The target, a gamma carbonic anhydrase family protein from Pseudomonadota, had the sequence: ENAVLHSDAGIEMHIGDYVTIGHQAMLHGCTIGDNSLIGIQAIILNNAVIGKNCIIGANALIPEGKVIPDNSVVMGSPGKVIKTLD

The starting design, a 76-residue minibinder, had the sequence: GHKRLYPFAFIFDDEEEAEAKADWLRENLGDDVEVQVLDPSDPDEASEDLADAFEEAAEFASDDEYILAFLLESDD

In silico complex, binder last:
Amino acid sequence: ENAVLHSDAGIEMHIGDYVTIGHQAMLHGCTIGDNSLIGIQAIILNNAVIGKNCIIGANALIPEGKVIPDNSVVMGSPGKVIKTLD
Amino acid sequence: GHKRLYPFAFIFDDEEEAEAKADWLRENLGDDVEVQVLDPSDPDEASEDLADAFEEAAEFASDDEYILAFLLESDD
């Protein structure tokens, strides 16, 4: 994988099962729930929480501390939930 | 609200995993999604609607990988 995963001192990173992390995505001290898709070149910053079954678009930016609920589709910089999966 | 089409592409190293996710998207999004799993070496198989998303992701994929591309219809 060609993603950059980084965790600062005192900030833990937790990646769930069956998570797909896009090439050149940059992940910092974040939590990503099971079955989520992280787009190519997405940036997920410290203490952001991505729920289960989420879809994060290419080049999306998830700001520090942002909480994305389970089953969300997110695009943009900064990331915006554009749809919730039923 | 105005409807928009949002393109996505993801790269998998296992075709069965990509196809399983494609089925999951069809099951959960129904008519709001058009999805294909494509080999990066076979660009002519992409639908017109998905060609751009496929081509962009193919720049990042290796020969052994598969591209899950989809177009999602949603409110603006």

The site lay across several target strands and their adjoining loops. The strands presented nonpolar side chains, including L37, I55, V73, M75 and I82, while the loops carried I40 and polar residues such as H23, Q24, N35 and Q41. The binder faced this surface with its first and third strands and parts of two helices. All structures and changes in binding described here were computed, and none was measured.

The first candidate, L25V, was predicted to bind about as well as the starting design. The binder's leucine, in helix 1, had only grazed target I55, and the shorter valine made no lasting contact. Binder W24 now reached I55, while contacts around target K83 were traded. The mutation was not kept.

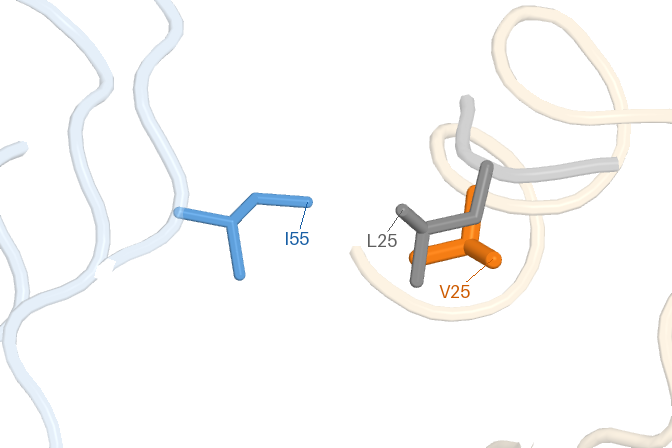
L25V beside target I55, with the old side chain gray, the new one orange and target residues blue, as in all close-ups. Throughout, dashed lines are the polar contacts of just the one model drawn; only those that persist from model to model count as bonds in the text.

E17Q also left predicted binding essentially unchanged and was set aside. This helix 1 glutamate had brushed target T20, and glutamine had no stable partner, suggesting that the charge contributed little.

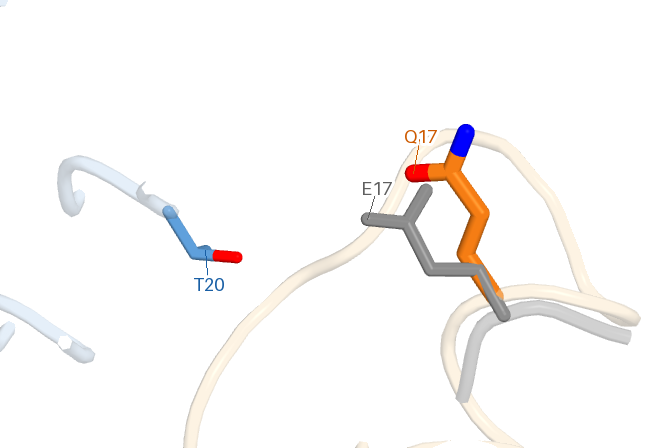
E17Q near target T20.

F10L/I11T/E73T brought a large predicted loss. In the binder's first strand, F10 had rested against target L37, I38, G39 and I55, and I11 against H23 and I40; E73, in strand 3, had scarcely met K83. The candidate could not be placed reliably on the target. Shrinking one hydrophobic side chain and making its neighbor polar was a plausible cause, though the mutations were not separated.

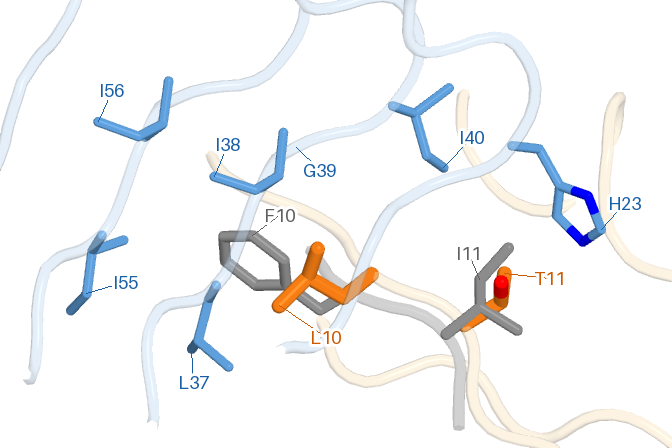
F10L and I11T among target H23, L37, G39, I40 and I55.

F12K/F60A was predicted to bind worse. At binder position 12, lysine replaced nonpolar contact with target T20 by a hydrogen bond. In helix 2, alanine retained F60's backbone hydrogen bond and contact with target H23 but could not reach Q24, I40 or Q41. The new bond apparently did not repay the loss of two aromatic rings.

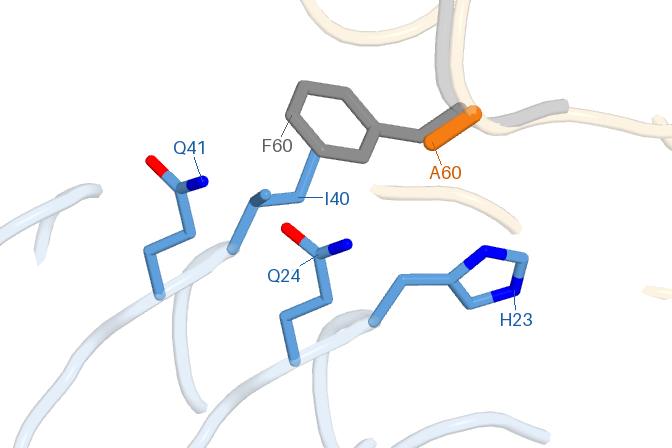
F60A facing target H23, Q24, I40 and Q41.

F10H/E65Q was far inferior by the score. It put a polar ring into the hydrophobic patch around target L37 and I55 and neutralized a binder loop glutamate that had hydrogen-bonded to target H23. No dependable complex emerged. Burying histidine without polar partners is generally costly, but E65Q may have contributed.

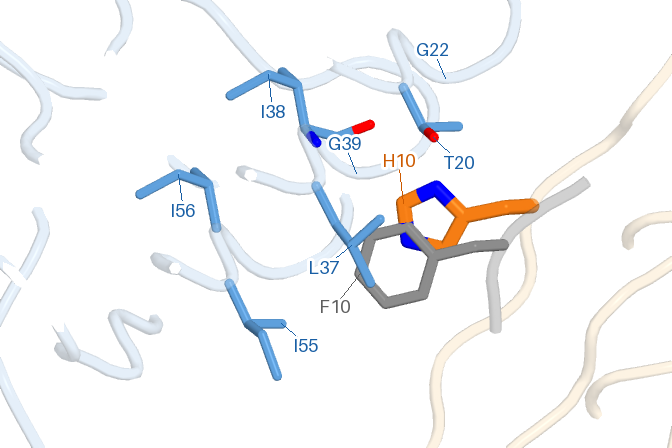
F10H with target L37, I38, G39 and I55.

F8R/W24F was likewise predicted to bind much worse, with an uncertain binding geometry. Binder F8, in strand 1, had lain across target I55, G57, V73 and M75, a surface with no acidic side chain to offset arginine's charge. In helix 1, W24F reduced the ring that had met target N53 and L85. Either change could have been responsible.

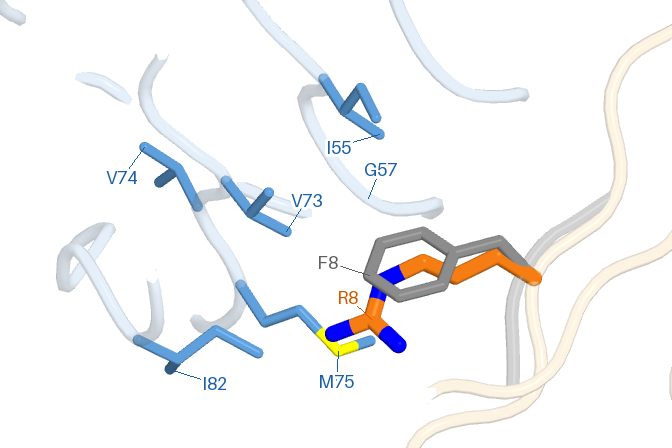
F8R, laid onto the earlier design's pose, with target I55, G57, V73 and M75.

K21I/F60Y/F70M gave a predicted loss. Isoleucine at binder position 21, in helix 1, still met target L37 but gave up lysine's hydrogen bond to the N35 backbone. Y60 preserved the ring contacts and exchanged a backbone hydrogen bond to target H23 for a bond to Q41. In strand 3, M70 only skimmed target I55, where phenylalanine had sat firmly. Binder L25 moved against I55, seemingly without making up the difference.

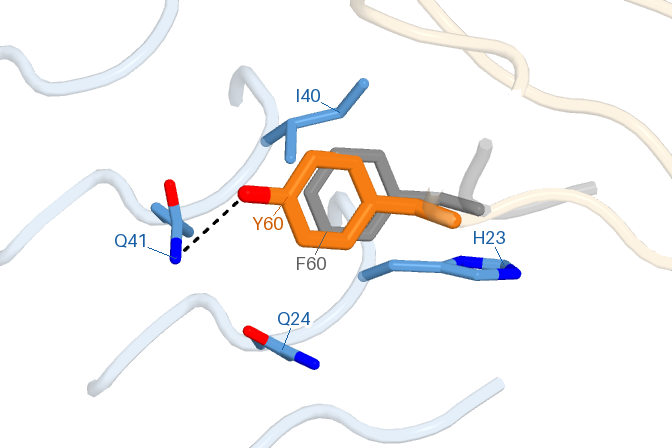
F60Y alongside target H23, Q24, I40 and Q41.

L72I was predicted to bind better and became the best design so far. Both isomers, in the binder's third strand, touched target V73 and K83. The neighboring binder E73 gained a backbone hydrogen bond to K83, while E65 lost its bond to H23. Beta-branched isoleucine favors strand conformations and may have steadied this segment, although the same E73 bond had appeared with L25V without a predicted benefit.

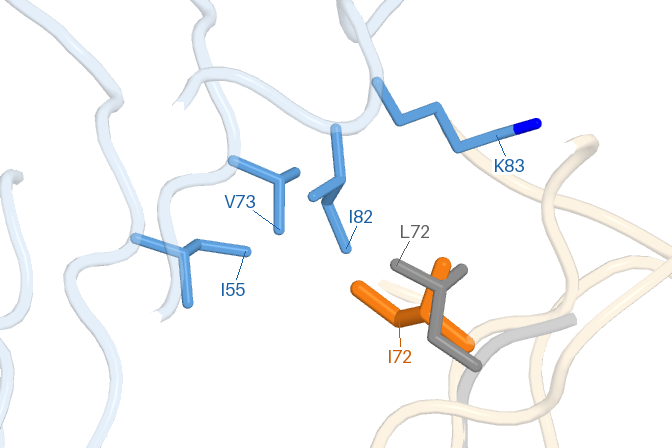
L72I against target V73, I82 and K83.

K21W, added to that design, made no appreciable difference to the prediction and was not retained. Tryptophan spread over target N35, S36 and L37 but lacked lysine's hydrogen bond to the N35 backbone. The added surface and the missing bond may have roughly cancelled.

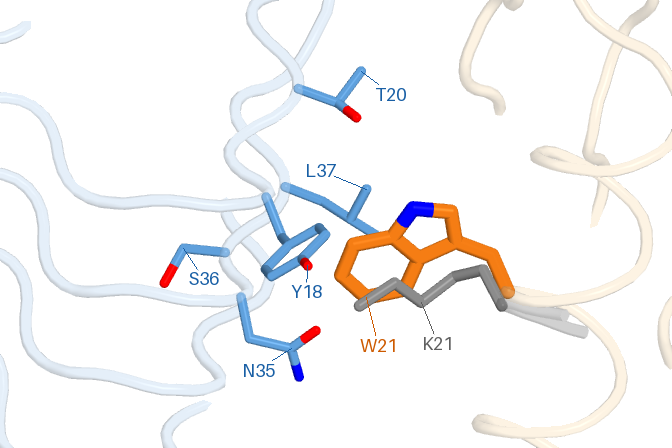
K21W over target N35, S36 and L37.

F70Y produced a large predicted loss, and the binder's placement became unreliable. The only addition was a hydroxyl on the ring that had leaned on target I55. This nonpolar spot probably offered it too little room or no hydrogen-bonding partner.

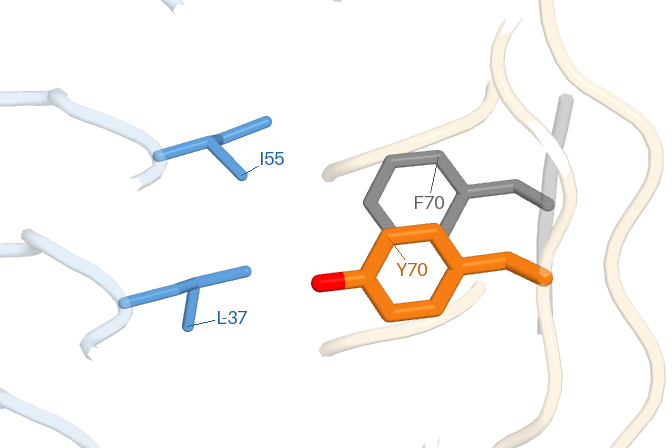
F70Y next to target L37 and I55.

A9G/F12Y/F60L was inferior by the score. Binder position 9, in strand 1, remained in marginal contact with target I40, and Y12 both touched and hydrogen-bonded to T20. L60 held target H23 and I40 but surrendered Q24 and Q41. Reduced coverage of these loops, as with alanine, was one possible cost; glycine's flexibility within a strand was another.

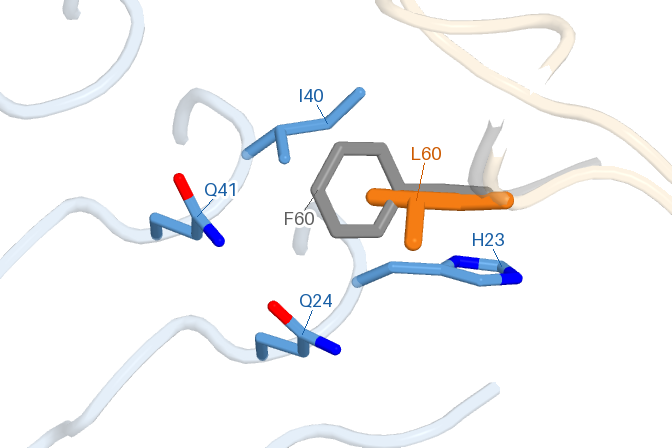
F60L with target H23, Q24, I40 and Q41.

K21W/N28R/E48P brought a predicted gain and was carried forward with L72I. Binder W21 lay against target N35 and L37, again in place of a hydrogen bond. Farther along helix 1, N28 had hardly reached target D86, whereas the longer arginine hydrogen-bonded to N71 and the backbone of L85. Position 48, in helix 2, made no sustained target contact before or after. Since K21W alone had been neutral, the arginine's bonds offered the clearest explanation, though an effect of proline on the fold could not be excluded.

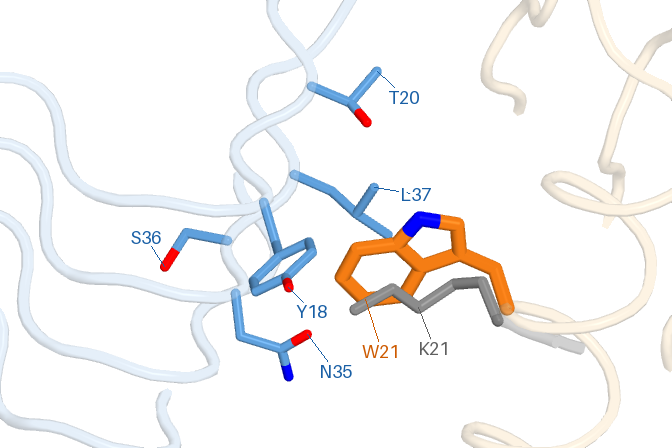
K21W near target N35, S36 and L37.

A9P/S74A was superior by the score and became the best design so far. Where binder A9 had only glanced off target I40, the proline ring settled against I40 and A58. In strand 3, alanine gave up serine's hydrogen bond to the target I82 backbone but made nonpolar contact with I82 and stayed against K83. Binder W24 also reached target I55, and E56 hydrogen-bonded to N59. A closer fit at both strands may have outweighed the lost bond, but neither mutation was tested alone.

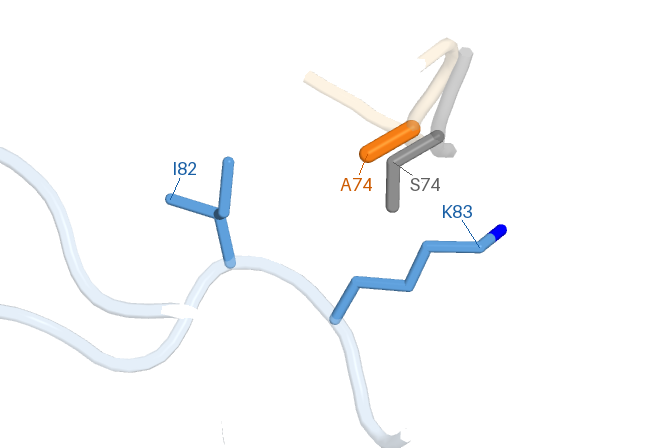
S74A beside target I82 and K83.

Y6I/L29V/E56N was predicted to bind far worse than that design. All three side chains became smaller. In binder strand 1, I6 kept target M75 but lost I82; in helix 1, V29 retained only faint contact with K83 and L85; in helix 2, N56 lost the bond to N59. Binder F8 shifted from M75 to I82, and P9 left I40 and A58. A new backbone hydrogen bond between binder D75 and target I82 apparently could not compensate.

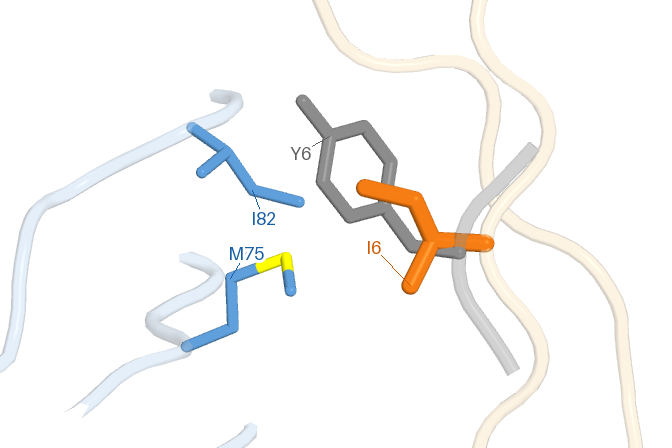
Y6I by target M75 and I82.

F10M gave a predicted loss. Methionine still covered target L37, I38 and G39 but missed I55, and the candidate was inferior despite new contacts from binder E17 and W21 to target T20. Together with the leucine and histidine candidates, this suggested that the patch needed a broad, nonpolar ring.

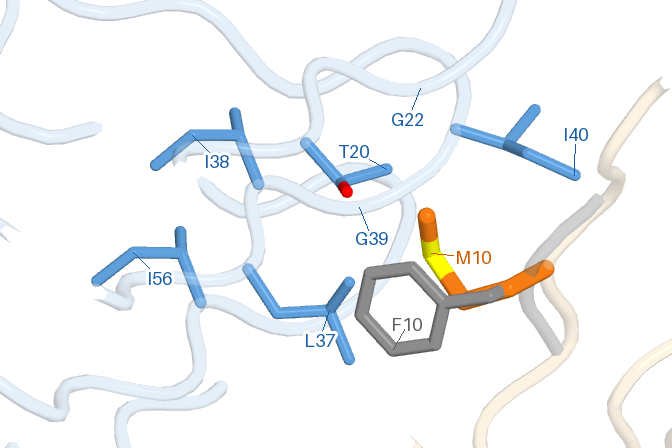
F10M among target L37, I38, G39 and I40.

F8L/F12Q/E56T led to a large predicted loss. Binder L8 retained only target M75, abandoning I55, G57 and V73. Q12 kept contact with target T20 and added a hydrogen bond, while T56 lost the bond to N59 and P9 slipped off I40. The uncovered hydrophobic surface at position 8 seemed the likeliest cost, although it was not isolated.

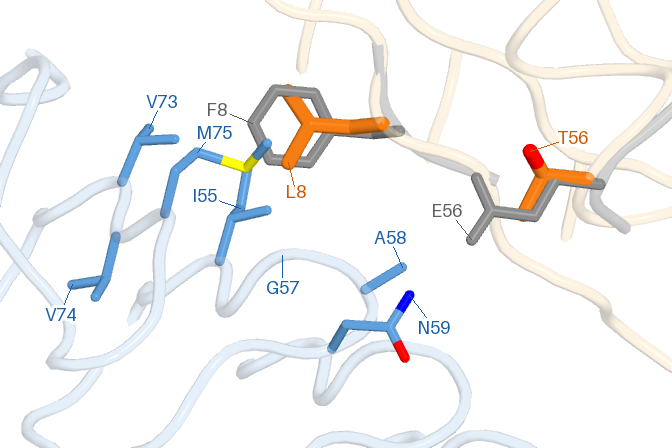
F8L and E56T with target I55, G57, N59, V73 and M75.

The best design overall carried A9P/K21W/N28R/E48P/L72I/S74A. It was predicted to bind far better than the starting design, with a confidently modelled interface, and had the sequence: GHKRLYPFPFIFDDEEEAEAWADWLRERLGDDVEVQVLDPSDPDEASPDLADAFEEAAEFASDDEYILAFLIEADD

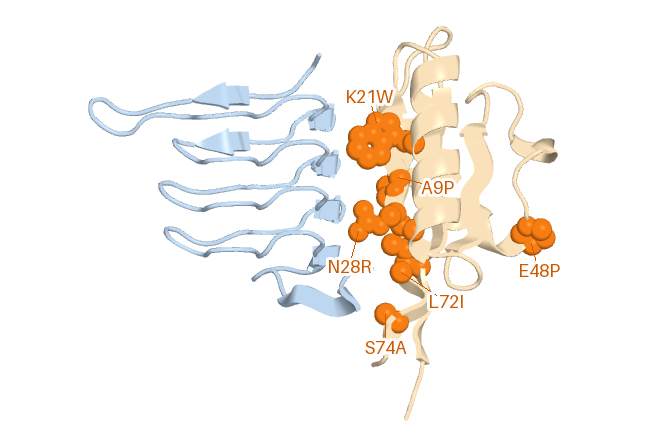
The final complex, with the target pale blue, the binder pale orange and side chains that differ from the start as orange spheres.

For this target, the predictions favored phenylalanines at binder positions 8, 10 and 70, gathered around target I55, and another at 60 spanning H23, Q24, I40 and Q41. The evidence was most direct at 10 and 70, where single mutations were tried. Binder Y6, I11, F12, W24 and L29 extended this largely nonpolar face, though they were changed only in combinations.

Around that core, the predictions favored beta-branched isoleucine at 72 and, within combined mutations, proline at 9 against target I40 and A58, alanine at 74 against I82, and arginine at 28 reaching N71. Position 21 accepted lysine or tryptophan, and conservative changes at 17 and 25 mattered little. The changes to avoid, by these predictions, were shrinking the central aromatic side chains or introducing a charge or hydroxyl against the target's hydrophobic strands. Extra hydrogen bonds to target T20 or Q41 never rescued a candidate that had given up nonpolar contact.